The target is an HNH nuclease domain-containing protein.

Target sequence, whose residues carry no prefix: MIGRPKWGGQVAKTLTSLTLATYGRVCHLCGRPGASTADHVIPRSRGGRDALDNLRPAHLSCNQSRGDMTLDEWFASHPLPSVVDLAPSRDW

Starting antibody Fv, with heavy (H:) and light (L:) chains each numbered sequentially: VH: QVQLVQSGAEVKKPGASVKVSCKAFGYTFTDYFIHWVRQAPGQGLEWVGWILPDNGTTRYAQKFQGRVTMTRDTSISTAYMELSRLRSDDTAVYYCARGSPRHLYGGLDYWGQGTMVTVSS VL: DIQMTQSPSSVSASVGDRVTIACQASQSVESFLNWYQQRPGKAPQLLIYKASNLQSGVPSRFSGSGSGTDFTLTINSLQPEDFATYYCQQDLMLPSTFGGGTKLEIK

The predicted pose of the binder on its target:
């Protein structure tokens, strides 16, 4: 099977740097700071592209634990911390 | 309480530029994306782009690339959107809205009151 | 770009009615869909994020459901203040995109 080039090398380093520079270093999978990798929103195994629009910051450990789960699958077992908002939305 | 307060209405001629401001209150300005969304009279919502105030990084919708510039001044917690080479179909209310940095997927939870920009010859 | 299609474009209903509004994405957005209410002359307000989570302070008569490509906003027992335009928005992929809106009018 002729596959895509492996995710790695200079392309992955460049896109990772762009991802962290663009979105910051808060991990999109756990909500905590310290992200150092780029995680595919739609995983490569599910046809996800190697593009900034499909990349978000993640800790290496979160990225590896997610594997090729959809984000819904991941968050079902790893809910993000609830953001406390004691004030109602404007005009409610 | 979180609040976004925008500059007042503008009337412009075609070919001019407009710069709309959005001042943030009640939260750490540099922690949240600021999105810009516009709405032509009687029409739906259209995403223009966002800025991350922490580092000034921006992304723009393709149709605005080359005509829009988003900036911020963190010392006064204010974001700006400048649209150049105005056309009559740029007539719209322009909103700023706060995104969520913790989740990257949260909705736009607080909106400015909107700034009407009218472009007429 | 992911296209979002809302239906119906408008609906007439009476106070006390139950209303459903549909939103369809051109490709799966998983559960990353938000709903906004816009009253005439006002800025939009976030009602629901991530398909089914009520934003703080939103009355419980509002609920959201769906995943993938098909989503529904439900308003139980309409109140006078609910007559507004409703927009869905996907925020899984850039550019973030909005539906065309559904105007809810008093019958």
């Amino acid at each position: 099977m002729i596959g895509r080039p492996k995710w790695g090398g200079q392309v992955a380093k460049t896109l990772t740097s762009l991802t962290l520079a663009t979105y910051g270093r808060v991990c999109h999978l756990c909500g905590r700071p310290g992200a150092s990798t780029a995680d595919h929103v739609i995983p490569r195994s599910r046809g996800g592209r190697d593009a900034l629009d499909n990349l978000r910051p993640a800790h290496l450990s979160c990225n590896q634990s997610r594997g090729d789960m959809t984000l819904d699958e991941w968050f079902a077992s790893h809910p993000l911390p609830s953001v406390v908002d004691l004030a109602p939305s404007r005009d409610w | 309480q979180v609040q976004l307060v925008q500059s007042g209405a503008e009337v412009k001629k075609p070919g001019a530029s407009v710069k709309v401001s959005c001042k943030a209150f009640g939260y750490t300005f540099t922690d949240y994306f600021i999105h810009w969304v516009r709405q032509a009279p009687g029409q739906g919502l259209e995403w223009v782009g966002w800025i991350l105030p922490d580092n000034g990084t921006t992304r723009y919708a393709q149709k605005f690339q080359g005509r829009v510039t988003m900036t911020r001044d963190t010392s006064i917690s204010t974001a700006y959107m400048e649209l150049s080479r105005l056309r009559s179909d740029d007539t719209a209310v322009y909103y700023c809205a706060r995104g969520s940095p913790r989740h990257l997927y949260g909705g736009l939870d607080y909106w400015g009151q909107g700034t009407m920009v009218t472009v007429s010859s | 770009d992911i296209q979002m299609t809302q239906s119906p474009s408008s609906v007439s209903a009476s106070v006390g009615d139950r209303v459903t509004i549909a939103c369809q994405a051109s490709q799966s957005v998983e559960s990353f869909l938000n709903w906004y209410q816009q009253r005439p002359g006002k800025a939009p307000q976030l009602l629901i994020y991530k398909a089914s989570n009520l934003q703080s302070g939103v009355p419980s008569r509002f609920s959201g459901s769906g995943s993938g490509t098909d989503f529904t906003l439900t308003i139980n027992s309409l109140q006078p203040e609910d007559f507004a335009t409703y927009y869905c928005q996907q925020d899984l992929m850039l550019p973030s995109t909005f539906g065309g809106g559904t105007k809810l009018e008093i019958k």

Every structure and change in binding described here is a computed prediction, not a measurement.

What does threonine in place of H:Leu104 do to the starting design?

Prediction: The candidate ranks about the same, so the start remains the working design. In CDR-H3, the leucine rests against the target's Arg56, which the shorter threonine hardly reaches. That contact appears to contribute little.

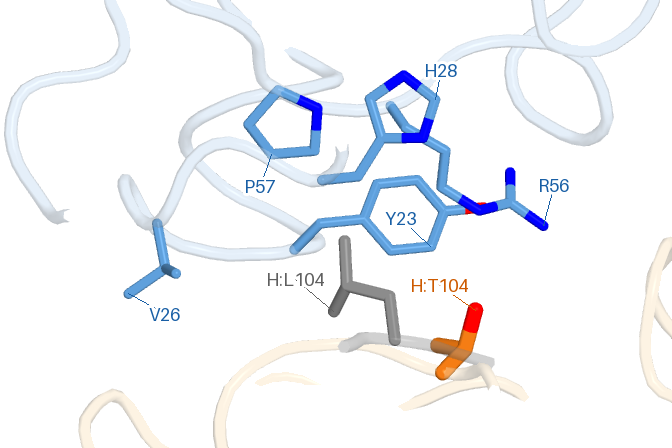
Threonine in place of H:Leu104 near Tyr23, His28 and Arg56, with the old side chain gray, the new one orange and target residues blue. Here and below, any dashes link polar atoms that lie close in one sampled model; the text goes by what most predictions agree on, which may be fewer bonds.

How does the design fare with asparagine in place of H:Leu52?

Prediction: It ranks far better and becomes the working design. This CDR-H2 leucine only grazes Thr22, Tyr23 and Gly24, whereas asparagine hydrogen-bonds to the Thr22 backbone. A target helix ends here, and helix ends often expose backbone groups, which probably suits a small amide better than a hydrocarbon. Elsewhere, L:Met93 gains contact with Ile42 and H:Leu104 leaves Arg56.

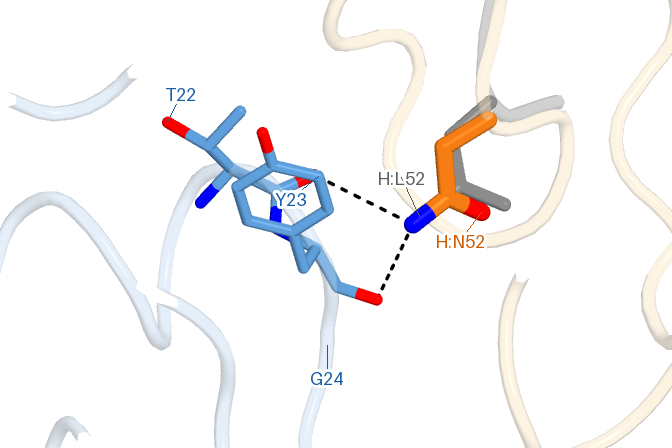
Asparagine in place of H:Leu52, beside Thr22, Tyr23 and Gly24.

What about proline in place of H:Arg102, together with leucine in place of L:Met93?

Prediction: The ranking barely moves, and neither mutation is kept. Proline gives up the arginine's contact with Val26 in CDR-H3. In CDR-L3, leucine meets Val41, Ile42 and Asn54 just as methionine does, as one might expect of similarly sized nonpolar side chains.

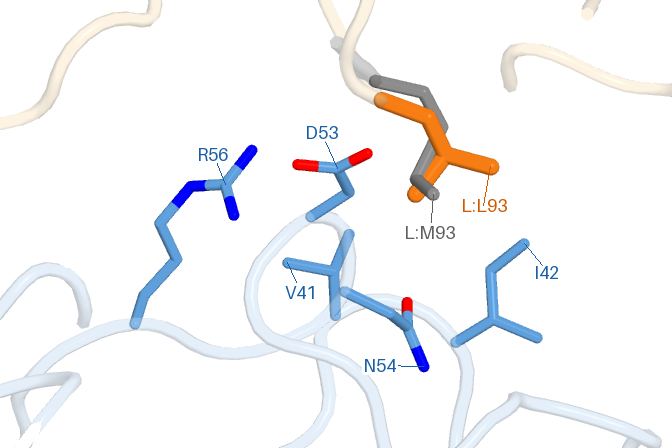
Leucine in place of L:Met93, with Val41, Ile42 and Asn54.

What follows from isoleucine in place of H:Phe33 and glutamine in place of H:Asn55?

Prediction: The pair is predicted to impair binding and is dropped. In CDR-H1, isoleucine loses the ring's contact with Tyr23. In CDR-H2, the longer glutamine forfeits a hydrogen bond to the Ala21 backbone and merely brushes Gly24 and Arg25. H:Trp50 and H:Asn52 also lose their hold on Thr22. New light-chain contacts with Tyr23 and Trp92 apparently fail to compensate, and either mutation could be responsible.

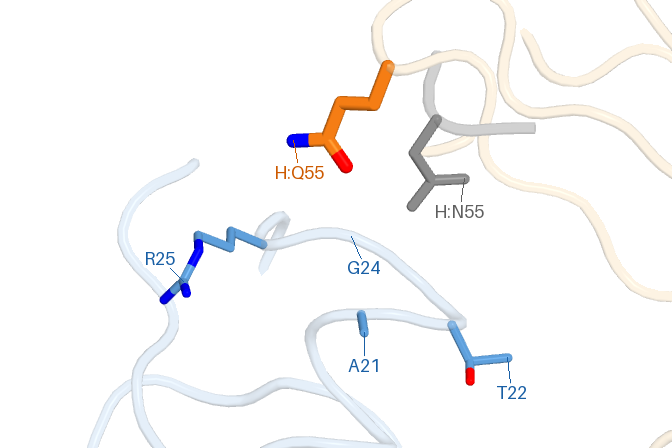
Glutamine in place of H:Asn55, near Ala21, Thr22, Gly24 and Arg25.

Where does a candidate rank with glutamate in place of H:Tyr105 and arginine in place of L:Lys50?

Prediction: It ranks worse, and the working design stands. The CDR-H3 tyrosine hydrogen-bonds to His28 and lies against Leu71; glutamate contacts Leu80 instead. In CDR-L2, arginine forms a salt bridge with Asp72 and leans on Phe75, both of which lysine scarcely reaches. A charge among nonpolar residues may outweigh those gains, though the mutations are not tested separately.

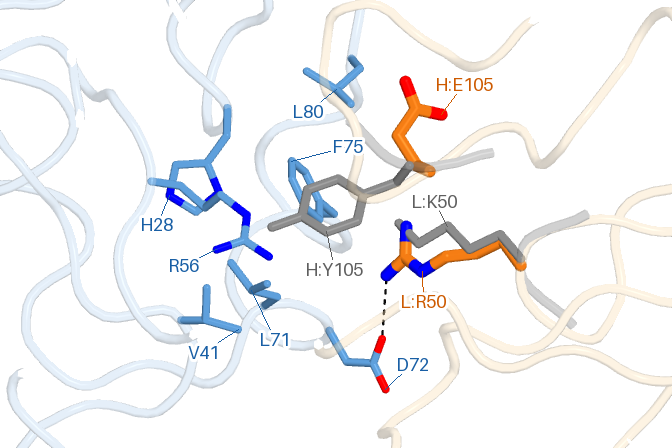
Glutamate in place of H:Tyr105 and arginine in place of L:Lys50, among His28, Leu71, Asp72, Phe75 and Leu80.

What is the effect of isoleucine in place of H:Gly26 and asparagine in place of H:Thr57?

Prediction: Modelled binding is essentially unchanged, and neither is retained. H:26, in CDR-H1, has no lasting target contact either way. At H:57 in CDR-H2, both polar side chains sit against Thr22, while the hydrogen bond moves from the backbone of Thr22 to that of Ala21, seemingly an even trade.

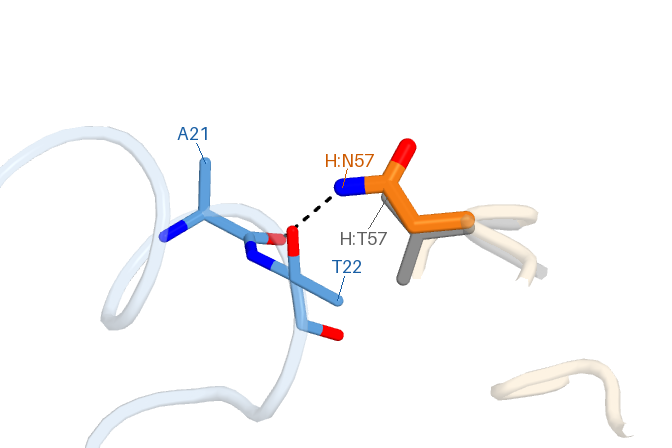
Asparagine in place of H:Thr57, next to Ala21 and Thr22.

What happens with aspartate in place of H:His103 and phenylalanine in place of L:Met93?

Prediction: This combination ranks worse and is set aside. The CDR-H3 histidine skims His28, while aspartate finds no stable partner. Phenylalanine keeps Val41 and Ile42 but loses Asn54, and neighbouring L:Leu94 parts from Asp53. The rigid ring may fit poorly, or the added charge may be costly.

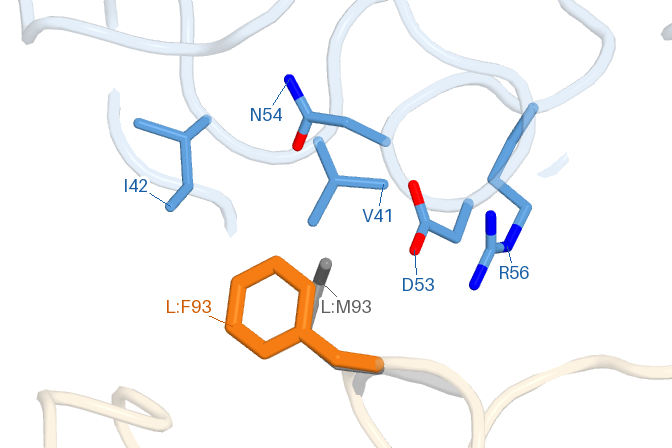
Phenylalanine in place of L:Met93, with Val41, Ile42, Asp53 and Asn54.

And asparagine in place of H:His103, with tyrosine in place of L:Phe32?

Prediction: These mutations are predicted to impair binding, so both are discarded. Asparagine picks up Tyr23, but in CDR-L1 tyrosine retains only Leu71, where phenylalanine also meets Phe75. A hydroxyl may be unwelcome on that nonpolar helix surface, although the heavy-chain mutation could share the blame.

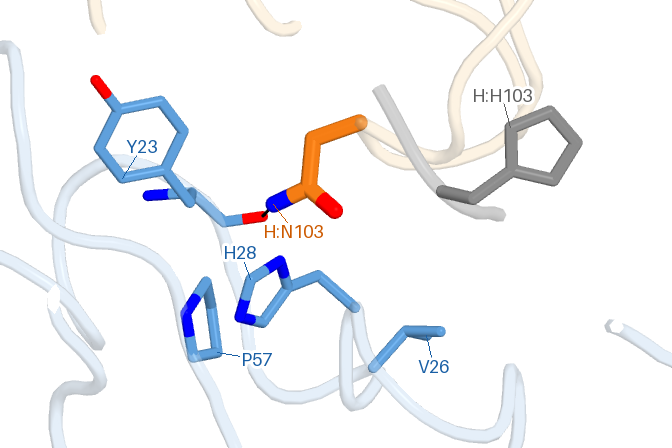
Asparagine in place of H:His103 near Tyr23, Val26 and His28, with the old binder laid onto the new pose.

How do leucine in place of L:Met93 and asparagine in place of L:Leu94 perform together?

Prediction: They are predicted to improve binding, and both enter the working design. Leucine preserves the CDR-L3 contacts with Val41, Ile42 and Asn54. Asparagine stays against Asp53 and adds a hydrogen bond to Tyr23. Engaging Tyr23 is a plausible source of the gain, but neither mutation is tested alone.

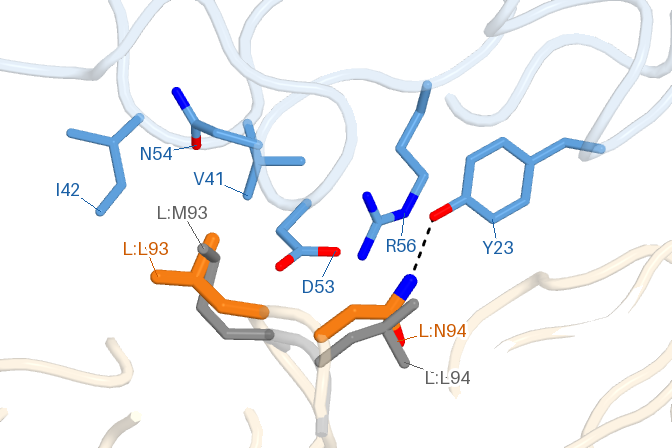
Leucine in place of L:Met93 and asparagine in place of L:Leu94, with Tyr23, Val41, Ile42, Asp53 and Asn54.

What comes of arginine in place of L:Asn94?

Prediction: The candidate ranks level with the working design, and asparagine stays. Arginine exchanges the hydrogen bond to Tyr23 for packing and bonds backbone to backbone with Asp53, while CDR-H3 gains contacts with His28 and Arg56. Its positive charge sits near Arg56, however, which may cancel any benefit.

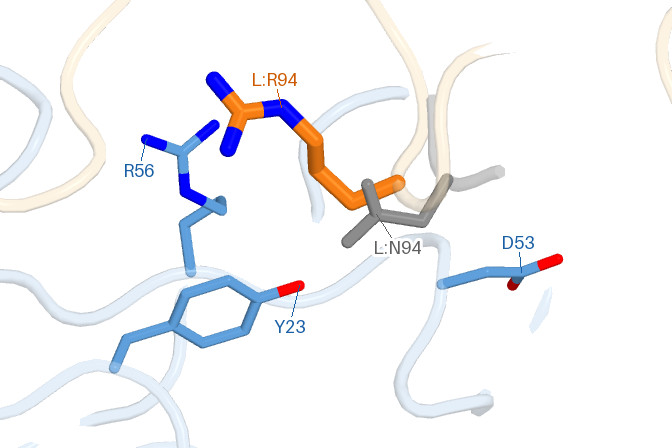
Arginine in place of L:Asn94, beside Tyr23, Asp53 and Arg56.

What if arginine in place of L:Asn94 comes with leucine in place of L:Glu30?

Prediction: Now the candidate ranks worse and is not kept. Arginine alone is neutral and sits much as before, which points to the CDR-L1 mutation. Glutamate hydrogen-bonds to the backbone of Leu71 and Asp72; leucine lies along Thr70, Leu71 and Asp72 but cannot make those bonds. A carboxylate suits the exposed amides at the start of a helix, apparently enough to outweigh repulsion from Asp72.

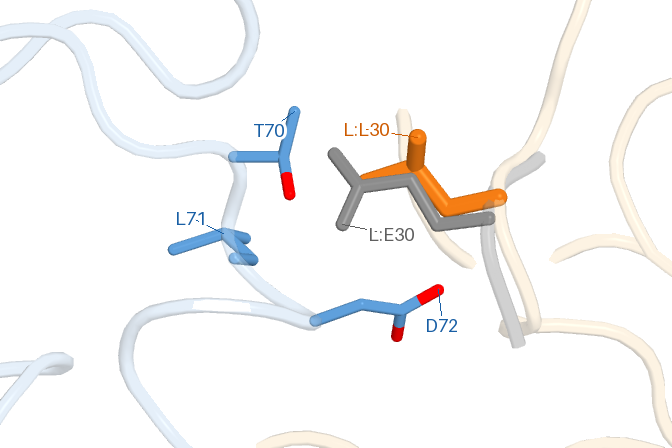
Leucine in place of L:Glu30, alongside Thr70, Leu71 and Asp72.

What should we expect from glycine in place of H:Thr57 and leucine in place of L:Ser96?

Prediction: The pair ranks better and is carried forward. Glycine surrenders threonine's packing and hydrogen bond at Thr22. Meanwhile H:Arg59 settles against Thr22, and H:Asn52 shifts its hydrogen bond to the Tyr23 backbone. L:96, in CDR-L3, makes no sustained target contact before or after. Glycine may let CDR-H2 reseat, or leucine may act within the antibody; the contacts do not settle which.

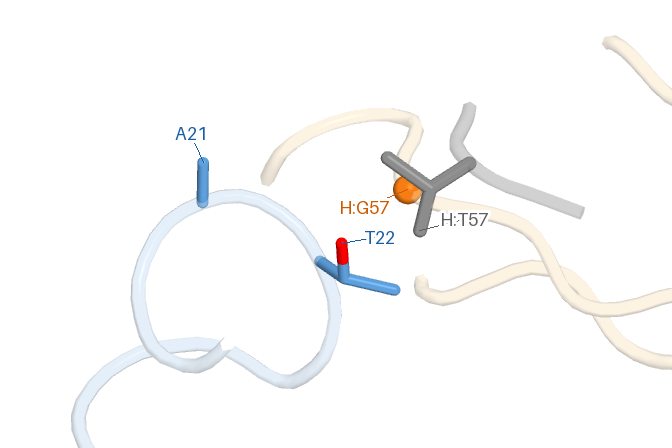
Glycine in place of H:Thr57, by Ala21 and Thr22.

How does the ranking respond to proline in place of H:Arg102 and arginine in place of H:His103?

Prediction: It hardly shifts, leaving the working design as it is. H:102 moves from Val26 to Tyr23 and Arg56, and H:103 from Leu80 to His28. This stretch of CDR-H3 seems able to swap partners at little cost.

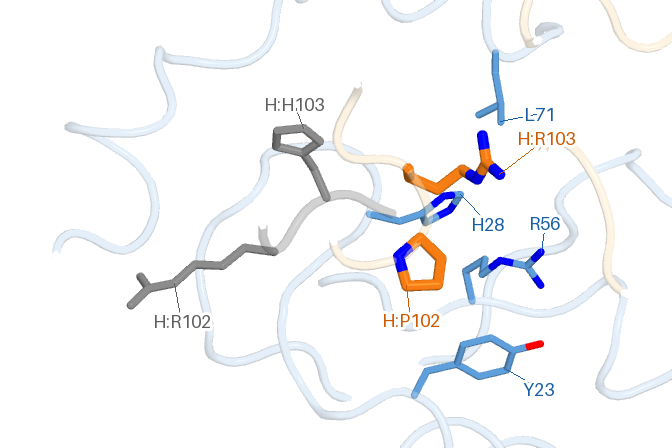
Proline in place of H:Arg102 and arginine in place of H:His103 near Tyr23, His28 and Arg56, with the old binder overlaid on the new pose.

What does tyrosine in place of L:Asn94 bring?

Prediction: Computed binding stays about the same, so asparagine remains. The ring spreads across Tyr23, Asp53 and Arg56, and H:Asn55 gains a hydrogen bond to the Thr22 backbone. Asparagine, arginine and tyrosine all reach Tyr23 and Asp53 and rank alike, suggesting that asparagine's particular hydrogen bond is replaceable.

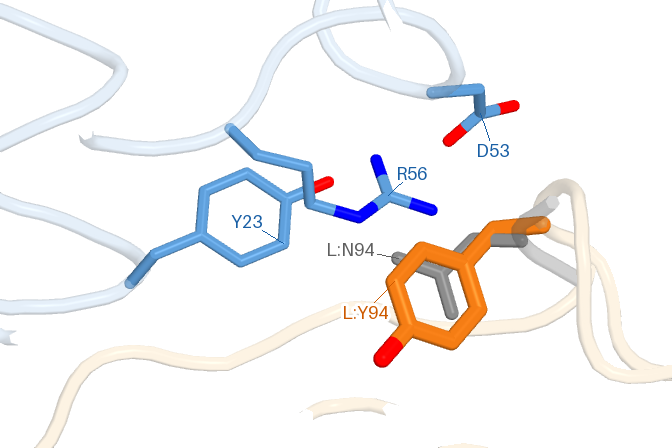
Tyrosine in place of L:Asn94, with Tyr23, Asp53 and Arg56.

How about tryptophan in place of H:Arg59 and asparagine in place of L:Ser56?

Prediction: The result is a near tie, and neither is adopted. In CDR-H2, arginine touches Thr22 and Leu52 and forms a salt bridge with Asp53. Tryptophan covers Tyr23, Leu52 and Asp53, perhaps making up for the missing bridge and for lost CDR-L3 contacts with Ile42 and Asp53. L:56, in CDR-L2, has no consistent partner in either form.

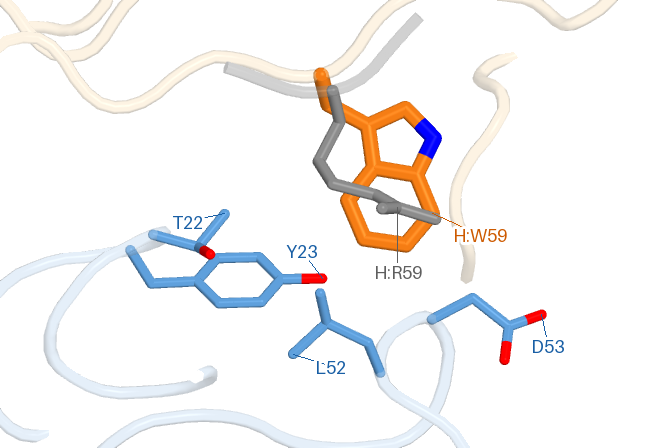
Tryptophan in place of H:Arg59, among Thr22, Tyr23, Leu52 and Asp53.

Where does leucine in place of H:Tyr105 leave the design?

Prediction: It ranks about equally, and tyrosine is retained. The hydrogen bond to His28 and the contacts with Leu71 and Phe75 disappear, leaving only a glancing touch on Pro81. The contacts do not explain this tolerance, which cautions against blaming the earlier glutamate candidate's result simply on losing tyrosine.

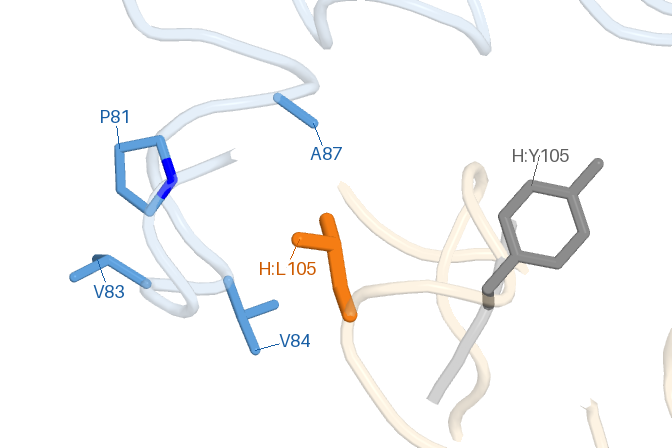
Leucine in place of H:Tyr105 near Pro81 and Val83, with the old binder superimposed on the new pose.

The best design of the series ranks far better than the start, and its interface is predicted with confidence. It carries asparagine in place of H:Leu52, glycine in place of H:Thr57, leucine in place of L:Met93, asparagine in place of L:Leu94 and leucine in place of L:Ser96.

Its sequence: VH: QVQLVQSGAEVKKPGASVKVSCKAFGYTFTDYFIHWVRQAPGQGLEWVGWINPDNGGTRYAQKFQGRVTMTRDTSISTAYMELSRLRSDDTAVYYCARGSPRHLYGGLDYWGQGTMVTVSS VL: DIQMTQSPSSVSASVGDRVTIACQASQSVESFLNWYQQRPGKAPQLLIYKASNLQSGVPSRFSGSGSGTDFTLTINSLQPEDFATYYCQQDLLNPLTFGGGTKLEIK

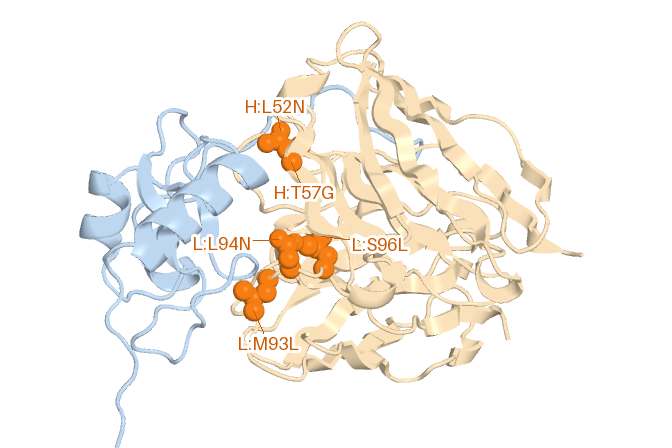
The whole final complex, with the target pale blue, the binder pale orange and side chains that differ from the start as orange spheres.

What, then, does this target want from a binder? The predictions favor polar side chains that meet backbone at helix ends: most clearly asparagine at H:52, near Thr22 and Tyr23, and glutamate at L:30, facing Leu71 and Asp72. H:Asn55 plays a similar part at Ala21. Around these bonds, the favored design sets aromatic rings against the helices, with H:Phe33 and H:Trp50 on Tyr23 and L:Phe32 on Leu71 and Phe75.

In CDR-L3, the predictions favor an aliphatic side chain at L:93 over Val41 and Ile42, and one at L:94 that reaches both Tyr23 and Asp53. Glycine at H:57 and leucine at L:96 are favored as a pair, while H:59 and H:102 to H:105 tolerate some variety.

The predictions argue against leucine at H:52 or L:30. With less certainty, because these mutations come in pairs, they also discourage acidic residues at H:103 or H:105, removing the ring at H:33, lengthening H:55, adding a hydroxyl at L:32 and putting phenylalanine at L:93.